Student: An isoleucine on a strand of the target, a RES domain-containing protein, meets this nanobody through both backbone and side chain.

The target sequence is: MITNLFRASPEIYLNNLDGKGGSYANGARWNPAGYPIVYLASSASTALLEMANYIPHPELVPDNYRLGRYEIPTNLIDTYDKSKLPKNWDEYPHPQSTQQIGKAWLDNGSNVALRLPSSAVPGGYDDIVIFNPCHPKAGELKFIEALPLAYSSRMFSGLSKD

The starting nanobody is: QVQLQESGGGLVQAGGSLRLSCAASGRTSSIKVMGWFRQAPGKEREFVTAISLDSDLTNYADSVKGRFTISRDNAKNTAYLQMNSLKPEDTAVYYCAGLERLFSVRPSSWDYWGQGTQVTVSS

Predicted structure:
């Protein structure tokens, strides 16, 4: 069984899965700085929402941004037990508690990927997937295609005052 | 109304090299990505490599990374595939392909196909 995963980024980085981008350099919700990691989304719409948290309007999106689609064997994705989430897991800025969860998972090396809730969706009803590029089976995550990014000003046309 | 013509296939010993060419003619300005696929007997057509013509961004299948290099000649609408350190597993019909949209590894996404050229790698 195959699972689709998604990421919005400049096209030049879509097939770069070494995990040494911005989240490696600065840390992010589920990793401290210095930990190779790739953040993916379980759906195209979640990938768009995750991007929108730091690029909040379509006119700010660089022209070279694309939606990447990836495939991975489903058995290489573990699911984090949501009953163990800290109460502050979805705070902004991200807490150290969620970084320690990701760090522990990366250090354990038990699987290629971990499904976690997206903070872009209230209640954690949509998921992100963190990917460990250092895992021996990391090559099983495959970049499949680049797609146009469906993040247009029409999504915001209702914000105009009448 | 784009035509693609491969050349350069043949028989080579394991460890050897071949260079394939793909010349595009017709309405070539519609092509955004050129690439190569291959099909071994009894197997499905699989992605080998591609180059985006606007940016020279390249993509390679894992099985050929470090051994194969895609390039192109801007003036001639021609893509090249340099194949080094060839293995018997590389034996296949190699197809040039053209794509009017963004990159994909899926054969069904590609718009134009050459007739194919046989590459045979003997042990």
């Amino acid at each position: 069984m195959i699972t689709n995963l998604f990421r919005a980024s400049p096209e030049i980085y879509l097939n770069n899965l070494d995990g040494k981008g911005g989240s490696y350099a600065n840390g992010a919700r589920w990793n401290p700085a210095g930990y190779p990691i790739v953040y993916l989304a379980s759906s195209a719409s979640t990938a768009l929402l995750e991007m929108a948290n730091y690029i909040p309007h379509p006119e700010l999106v660089p022209d070279n941004y694309r939606l990447g689609r990836y495939e991975i064997p489903t058995n290489l994705i573990d699911t984090y037990d949501k009953s163990k989430l800290p109460k502050n897991w979805d705070e902004y800025p991200h807490p150290q508690s969620t970084q320690q969860i990701g760090k522990a998972w990366l250090d354990n090396g038990s699987n290629v990927a971990l499904r976690l809730p997206s903070s872009a969706v209230p209640g954690g009803y949509d998921d992100i997937v963190i990917f460990n590029p250092c895992h021996p089976k990391a090559g099983e995550l495959k970049f499949i295609e680049a797609l146009p990014l469906a993040y247009s000003s029409r999504m915001f046309s209702g914000l105009s005052k009448d | 109304q784009v035509q693609l013509q491969e050349s350069g296939g043949g028989l080579v010993q394991a460890g050897g090299s071949l260079r394939l060419s793909c010349a595009a003619s017709g309405r070539t300005s519609s092509i955004k990505v050129m690439g190569w696929f291959r099909q071994a007997p009894g197997k499905e057509r699989e992605f080998v490599t591609a180059i985006s013509l606007d940016s020279d961004l390249t993509n390679y299948a894992d099985s050929v990374k470090g051994r194969f290099t895609i390039s192109r000649d801007n003036a001639k609408n021609t893509a090249y595939l340099q194949m080094n350190s060839l293995k018997p597993e590389d034996t296949a019909v190699y197809y040039c392909a053209g794509l009017e949209r963004l990159f994909s590894v899926r054969p069904s996404s590609w718009d134009y196909w050459g007739q194919g050229t046989q590459v045979t790698v003997s042990s």

Tutor: That is target I144, numbering each chain sequentially rather than by an antibody scheme. All structures and binding effects here are predictions, not experimental findings.

Student: The first trial changes the binder's CDR3: L to R at position 102 and S to R at 104. L102 rests against target R66, A146, L147 and P148, while S104 grazes I144 and E145. How would you characterise the outcome?

Tutor: Predicted binding is severely impaired, with no reliable pose. Added positive charge may suit a largely nonpolar patch beside target R66 poorly.

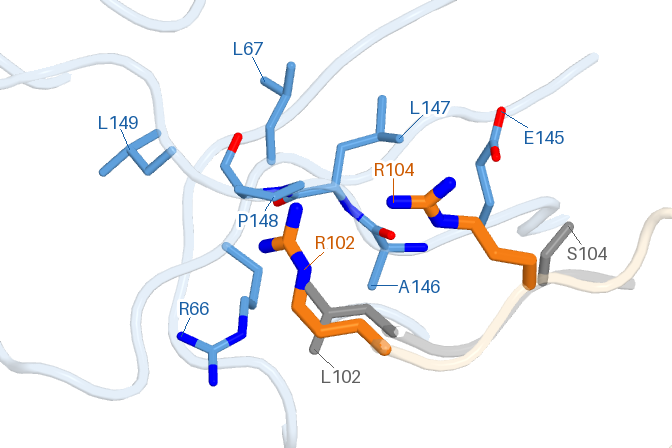
Arginines at 102 and 104, overlaid on the earlier pose near target R66 and E145, with old side chains gray, new ones orange and target residues blue. Dashes in these pictures mark polar contacts in a single prediction; some don't hold up in repeat predictions, and the text doesn't count them.

Student: Evaluate S to N at position 104 with S to Y at 109, where serine has no steady contact. Better, worse or equivalent?

Tutor: Equivalent, as modelled, so neither is kept. Binder N104 hydrogen-bonds to target E145 and binder R106 gains a salt bridge to E71, without evident benefit.

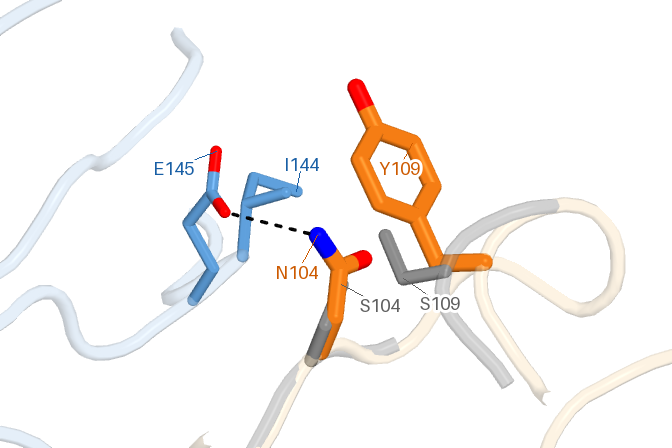
S to N at 104 and S to Y at 109, with target I144 and E145.

Student: Binder V105 packs against target I144, and their backbones hydrogen-bond. Should V to F at position 105 go into affinity maturation?

Tutor: No; it is predicted to undermine binding badly. No dependable pose emerges, perhaps because the ring is too bulky for the backbones to pair.

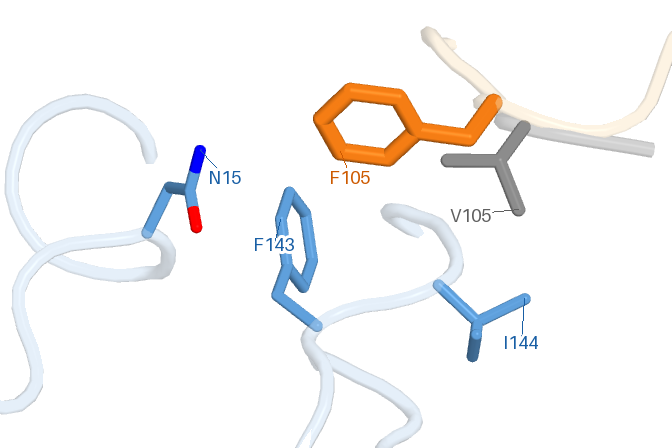
V to F at 105, with target N15, F143 and I144.

Student: Binder F103 lies against target F143 and pairs backbones with A146. Should I expect F to W at position 103, with L to I at 102, to leave binding intact?

Tutor: Expect a change for the worse. W103 keeps those contacts and adds packing on target E145 and A146, but I102 loses R66 and A146. Branching near the backbone may fit poorly at 102, though neither mutation is isolated.

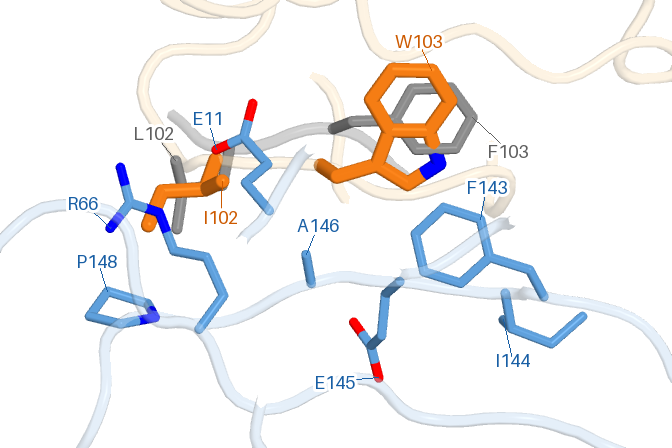
L to I at 102 and F to W at 103, with target R66, F143 and A146.

Student: Binder R106 touches target I144 and sits near the like-charged R69. True or false: R to E at position 106, with V to F at 105, binds less tightly than the running best.

Tutor: True, far less tightly in the prediction, with no trustworthy pose. F105 alone does similar damage, so glutamate's effect is unclear.

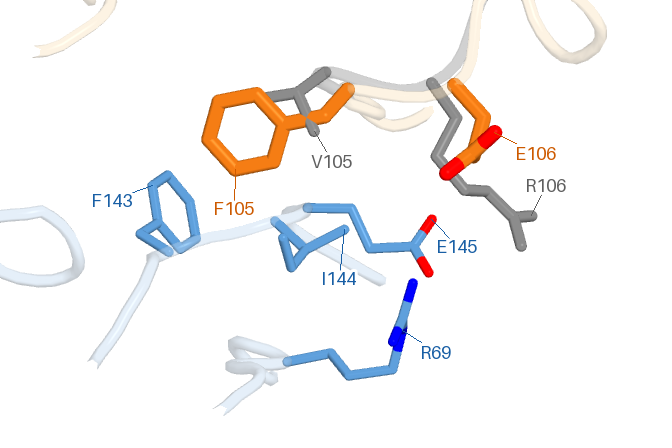
V to F at 105 and R to E at 106, overlaid on the earlier pose near target R69 and I144.

Student: Characterise L to V at position 102, on the patch around target L147, with S to V at the noncontacting 109.

Tutor: Predicted binding is impaired. V102 loses target P148, although binder S104 gains a hydrogen bond to E145. Branching near the backbone is again a suspect.

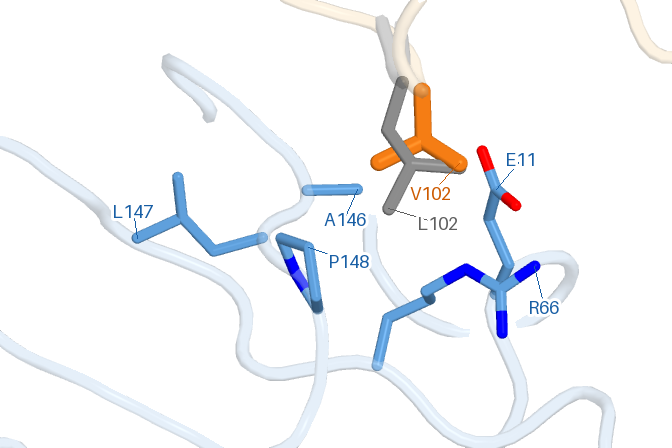
L to V at 102, with target R66, L147 and P148.

Student: Evaluate V to A at position 33 in CDR1, where valine makes no lasting target contact.

Tutor: A better predicted binder, and the new running best. A33 makes no steady contact either, but in CDR2, S55 now packs against target I12, and D54 forms a salt bridge with R66 while nearing the like-charged E11. The smaller side chain may let that loop settle.

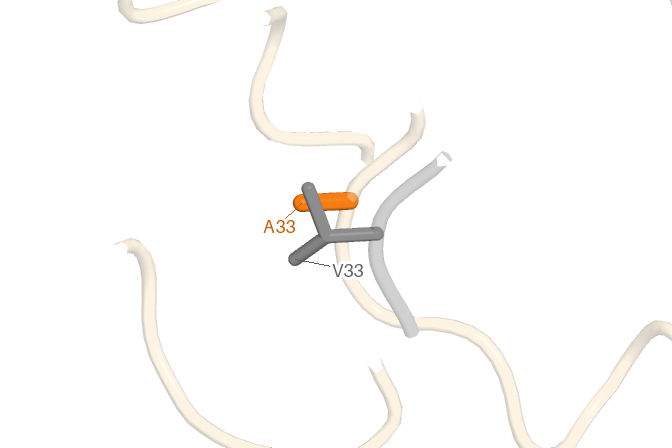
V to A at 33, with no target residue close enough to draw.

Student: Should L to Y at position 102 and S to E at 108 go forward? L102 still covers its patch, and S108 has no stable partner.

Tutor: Yes; they are predicted to boost binding, and both join the running best. Y102 touches the same target residues and E108 none steadily, so the contacts don't explain the gain.

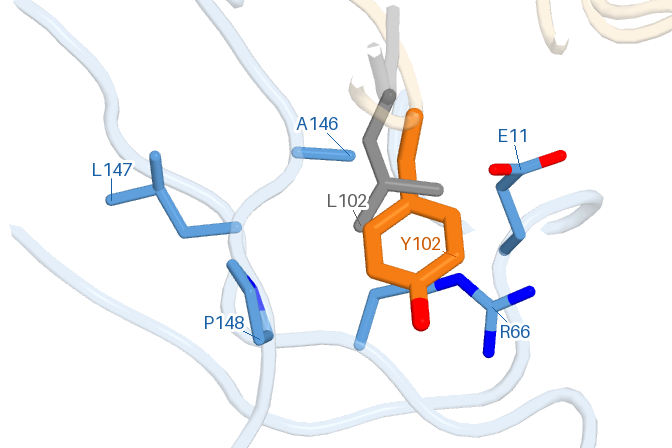
L to Y at 102, with target R66, A146, L147 and P148.

Student: Binder S55 hydrogen-bonds to target E11 and packs against E11 and I12, while V105 holds I144. Will S to L at position 55 with V to M at 105 change binding?

Tutor: Expect a large change for the worse. M105 retains its contacts, but L55 only grazes target E11. Binder S52 loses its hydrogen bond to E11 and D54 its bridge to R66. Disturbing CDR2 may outweigh the strand contacts that binder F103 and S104 gain.

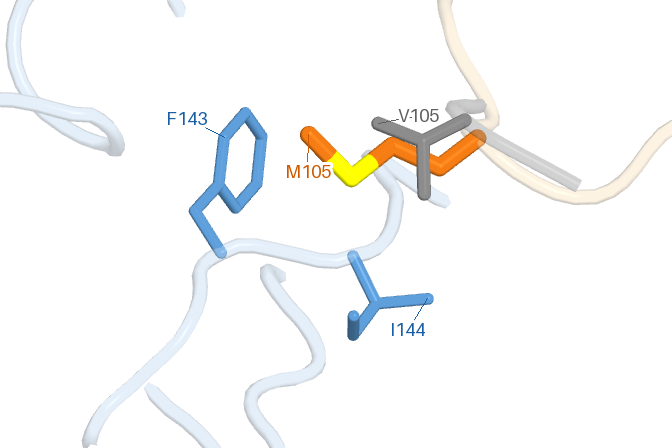
V to M at 105, with target F143 and I144.

Student: Binder D54 bridges to target R66, and binder R106 now bridges to E145. True or false: D to S at position 54 with R to K at 106 weakens binding.

Tutor: False; computed binding is roughly equal, and neither is kept. K106 preserves arginine's contacts. S54 loses the bridge but hydrogen-bonds to target E11 instead of repelling it, plausibly an even trade.

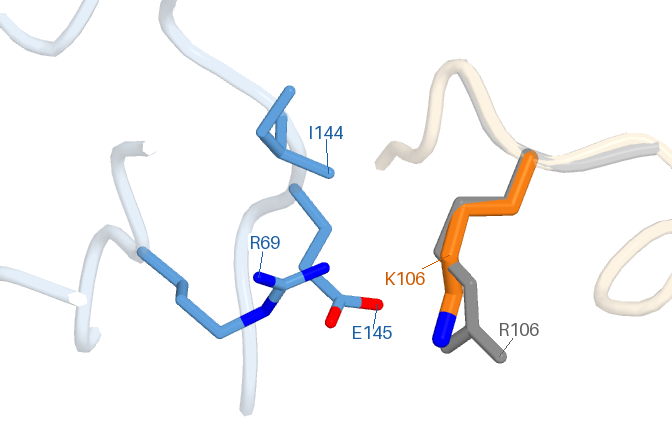
R to K at 106, with target R69, I144 and E145.

Student: Characterise D to E at position 54 with S to T at 55, the pair facing target R66, E11 and I12.

Tutor: Modelled binding is greatly impaired. E54 keeps the same charge contacts, while T55 still packs but loses the hydrogen bond to target E11. Leucine loses it too, suggesting serine matters, though neither replacement is tested alone.

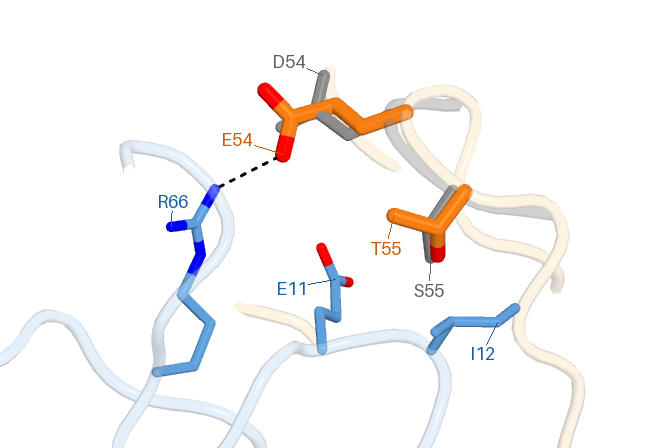
D to E at 54 and S to T at 55, with target E11, I12 and R66.

Student: Evaluate Y to F at position 102, on the target's L147 patch, with S to T at 109, which now brushes target E145.

Tutor: Equivalent in the prediction, so the running best stands. F102 keeps the packing and T109 has no steady contact. Tyrosine's hydroxyl seems dispensable.

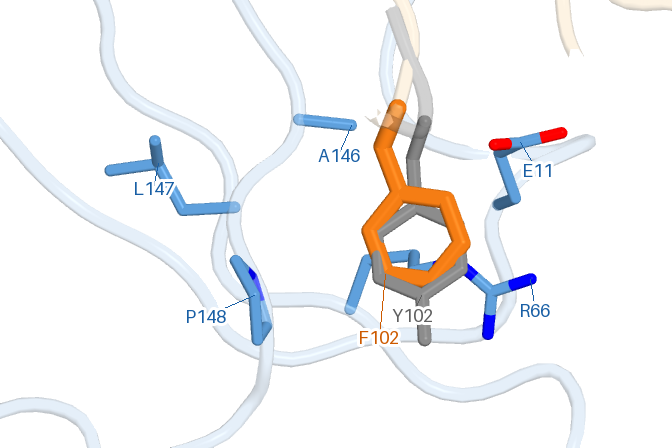
Y to F at 102, with target R66, A146, L147 and P148.

Student: Binder T58 hydrogen-bonds through its backbone to target N15. Should T to V at position 58, again with S to T at 109, go forward?

Tutor: No; the pair is predicted to undermine binding. V58 keeps that bond, T109 brushes target E145 and binder S104 bonds to it, while Y102 loses R66. These contacts offer no clear explanation.

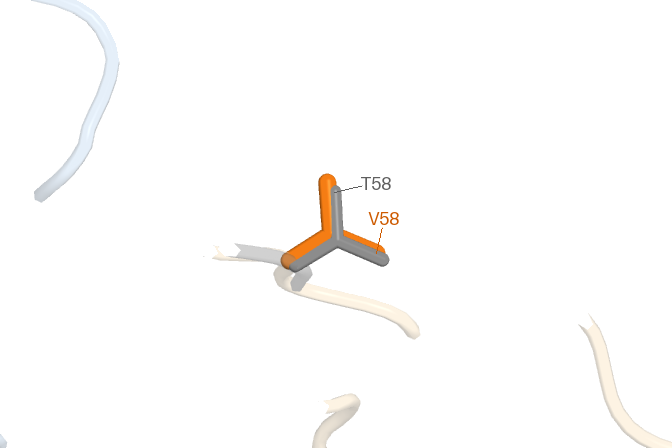
T to V at 58, with no target residue close enough to draw.

Student: Should I expect R to G at position 106 to leave binding intact? The arginine lies against target I144 and bridges to E145.

Tutor: Expect a sharp change for the worse, with no credible pose. Glycine removes both packing and charge, and may loosen the loop.

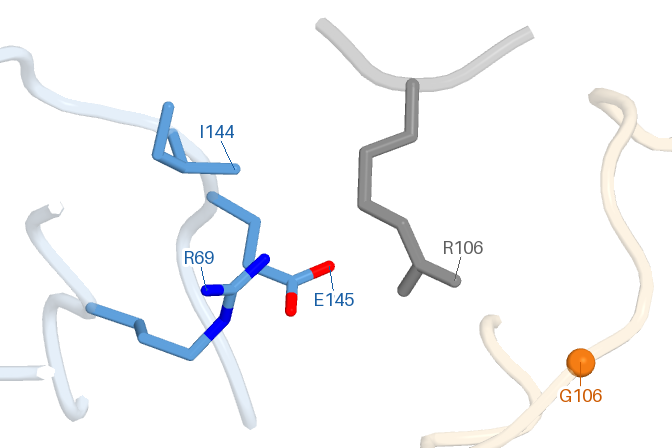
R to G at 106, overlaid on the earlier pose near target R69, I144 and E145.

Student: Binder S109 skims target E145, and binder W110 has no steady contact. True or false: S to K at position 109 with W to Y at 110 weakens binding.

Tutor: False; predicted binding is tighter, and both are kept. Neither new residue engages the target more than before. However, binder S104 now packs and hydrogen-bonds with target E145, and R106 bridges to E71, while Y102 retains only L147. The benefit may come indirectly, from CDR3 shifting.

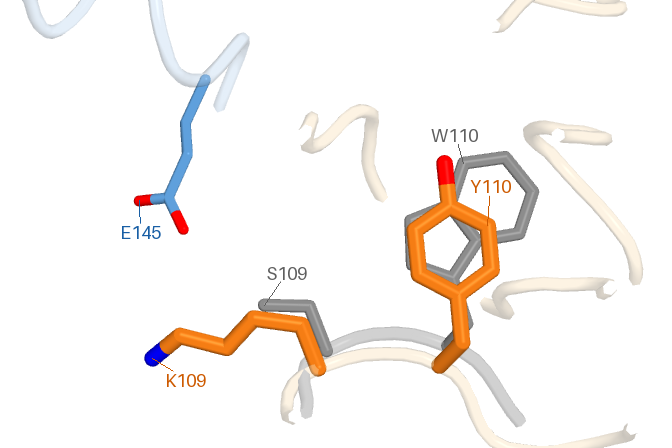
S to K at 109 and W to Y at 110, with target E145.

Student: Which design is best overall?

Tutor: That last one, carrying A33, Y102, E108, K109 and Y110. It is predicted to bind far better than the start, with a confidently modelled interface.

Its sequence is: QVQLQESGGGLVQAGGSLRLSCAASGRTSSIKAMGWFRQAPGKEREFVTAISLDSDLTNYADSVKGRFTISRDNAKNTAYLQMNSLKPEDTAVYYCAGLERYFSVRPEKYDYWGQGTQVTVSS

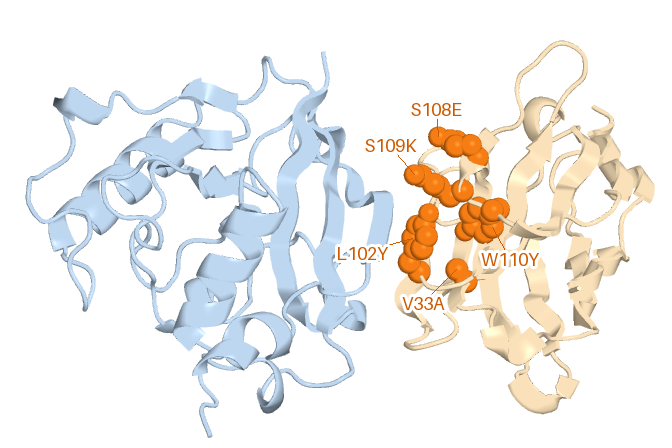
The final complex, with the target pale blue, the binder pale orange and changed side chains as orange spheres.

Student: What does this target want from a binder?

Tutor: The predictions favor backbone pairing of binder F103 and V105 with target A146 and I144. They favor an aromatic residue at 102, compact valine at 105 and a long, positive side chain at 106. In CDR2, they favor small, hydrogen-bonding serine at 55 facing target E11. Binder L57 on target I12, N59 on N15 and framework D62 on K142 also form the interface, though they go untested.

Avoid phenylalanine at 105 and glycine at 106. On evidence from paired mutations only, be wary of larger residues at 55 and of arginine, isoleucine or valine at 102. The predictions also favor some changes outside direct contact, such as alanine at 33.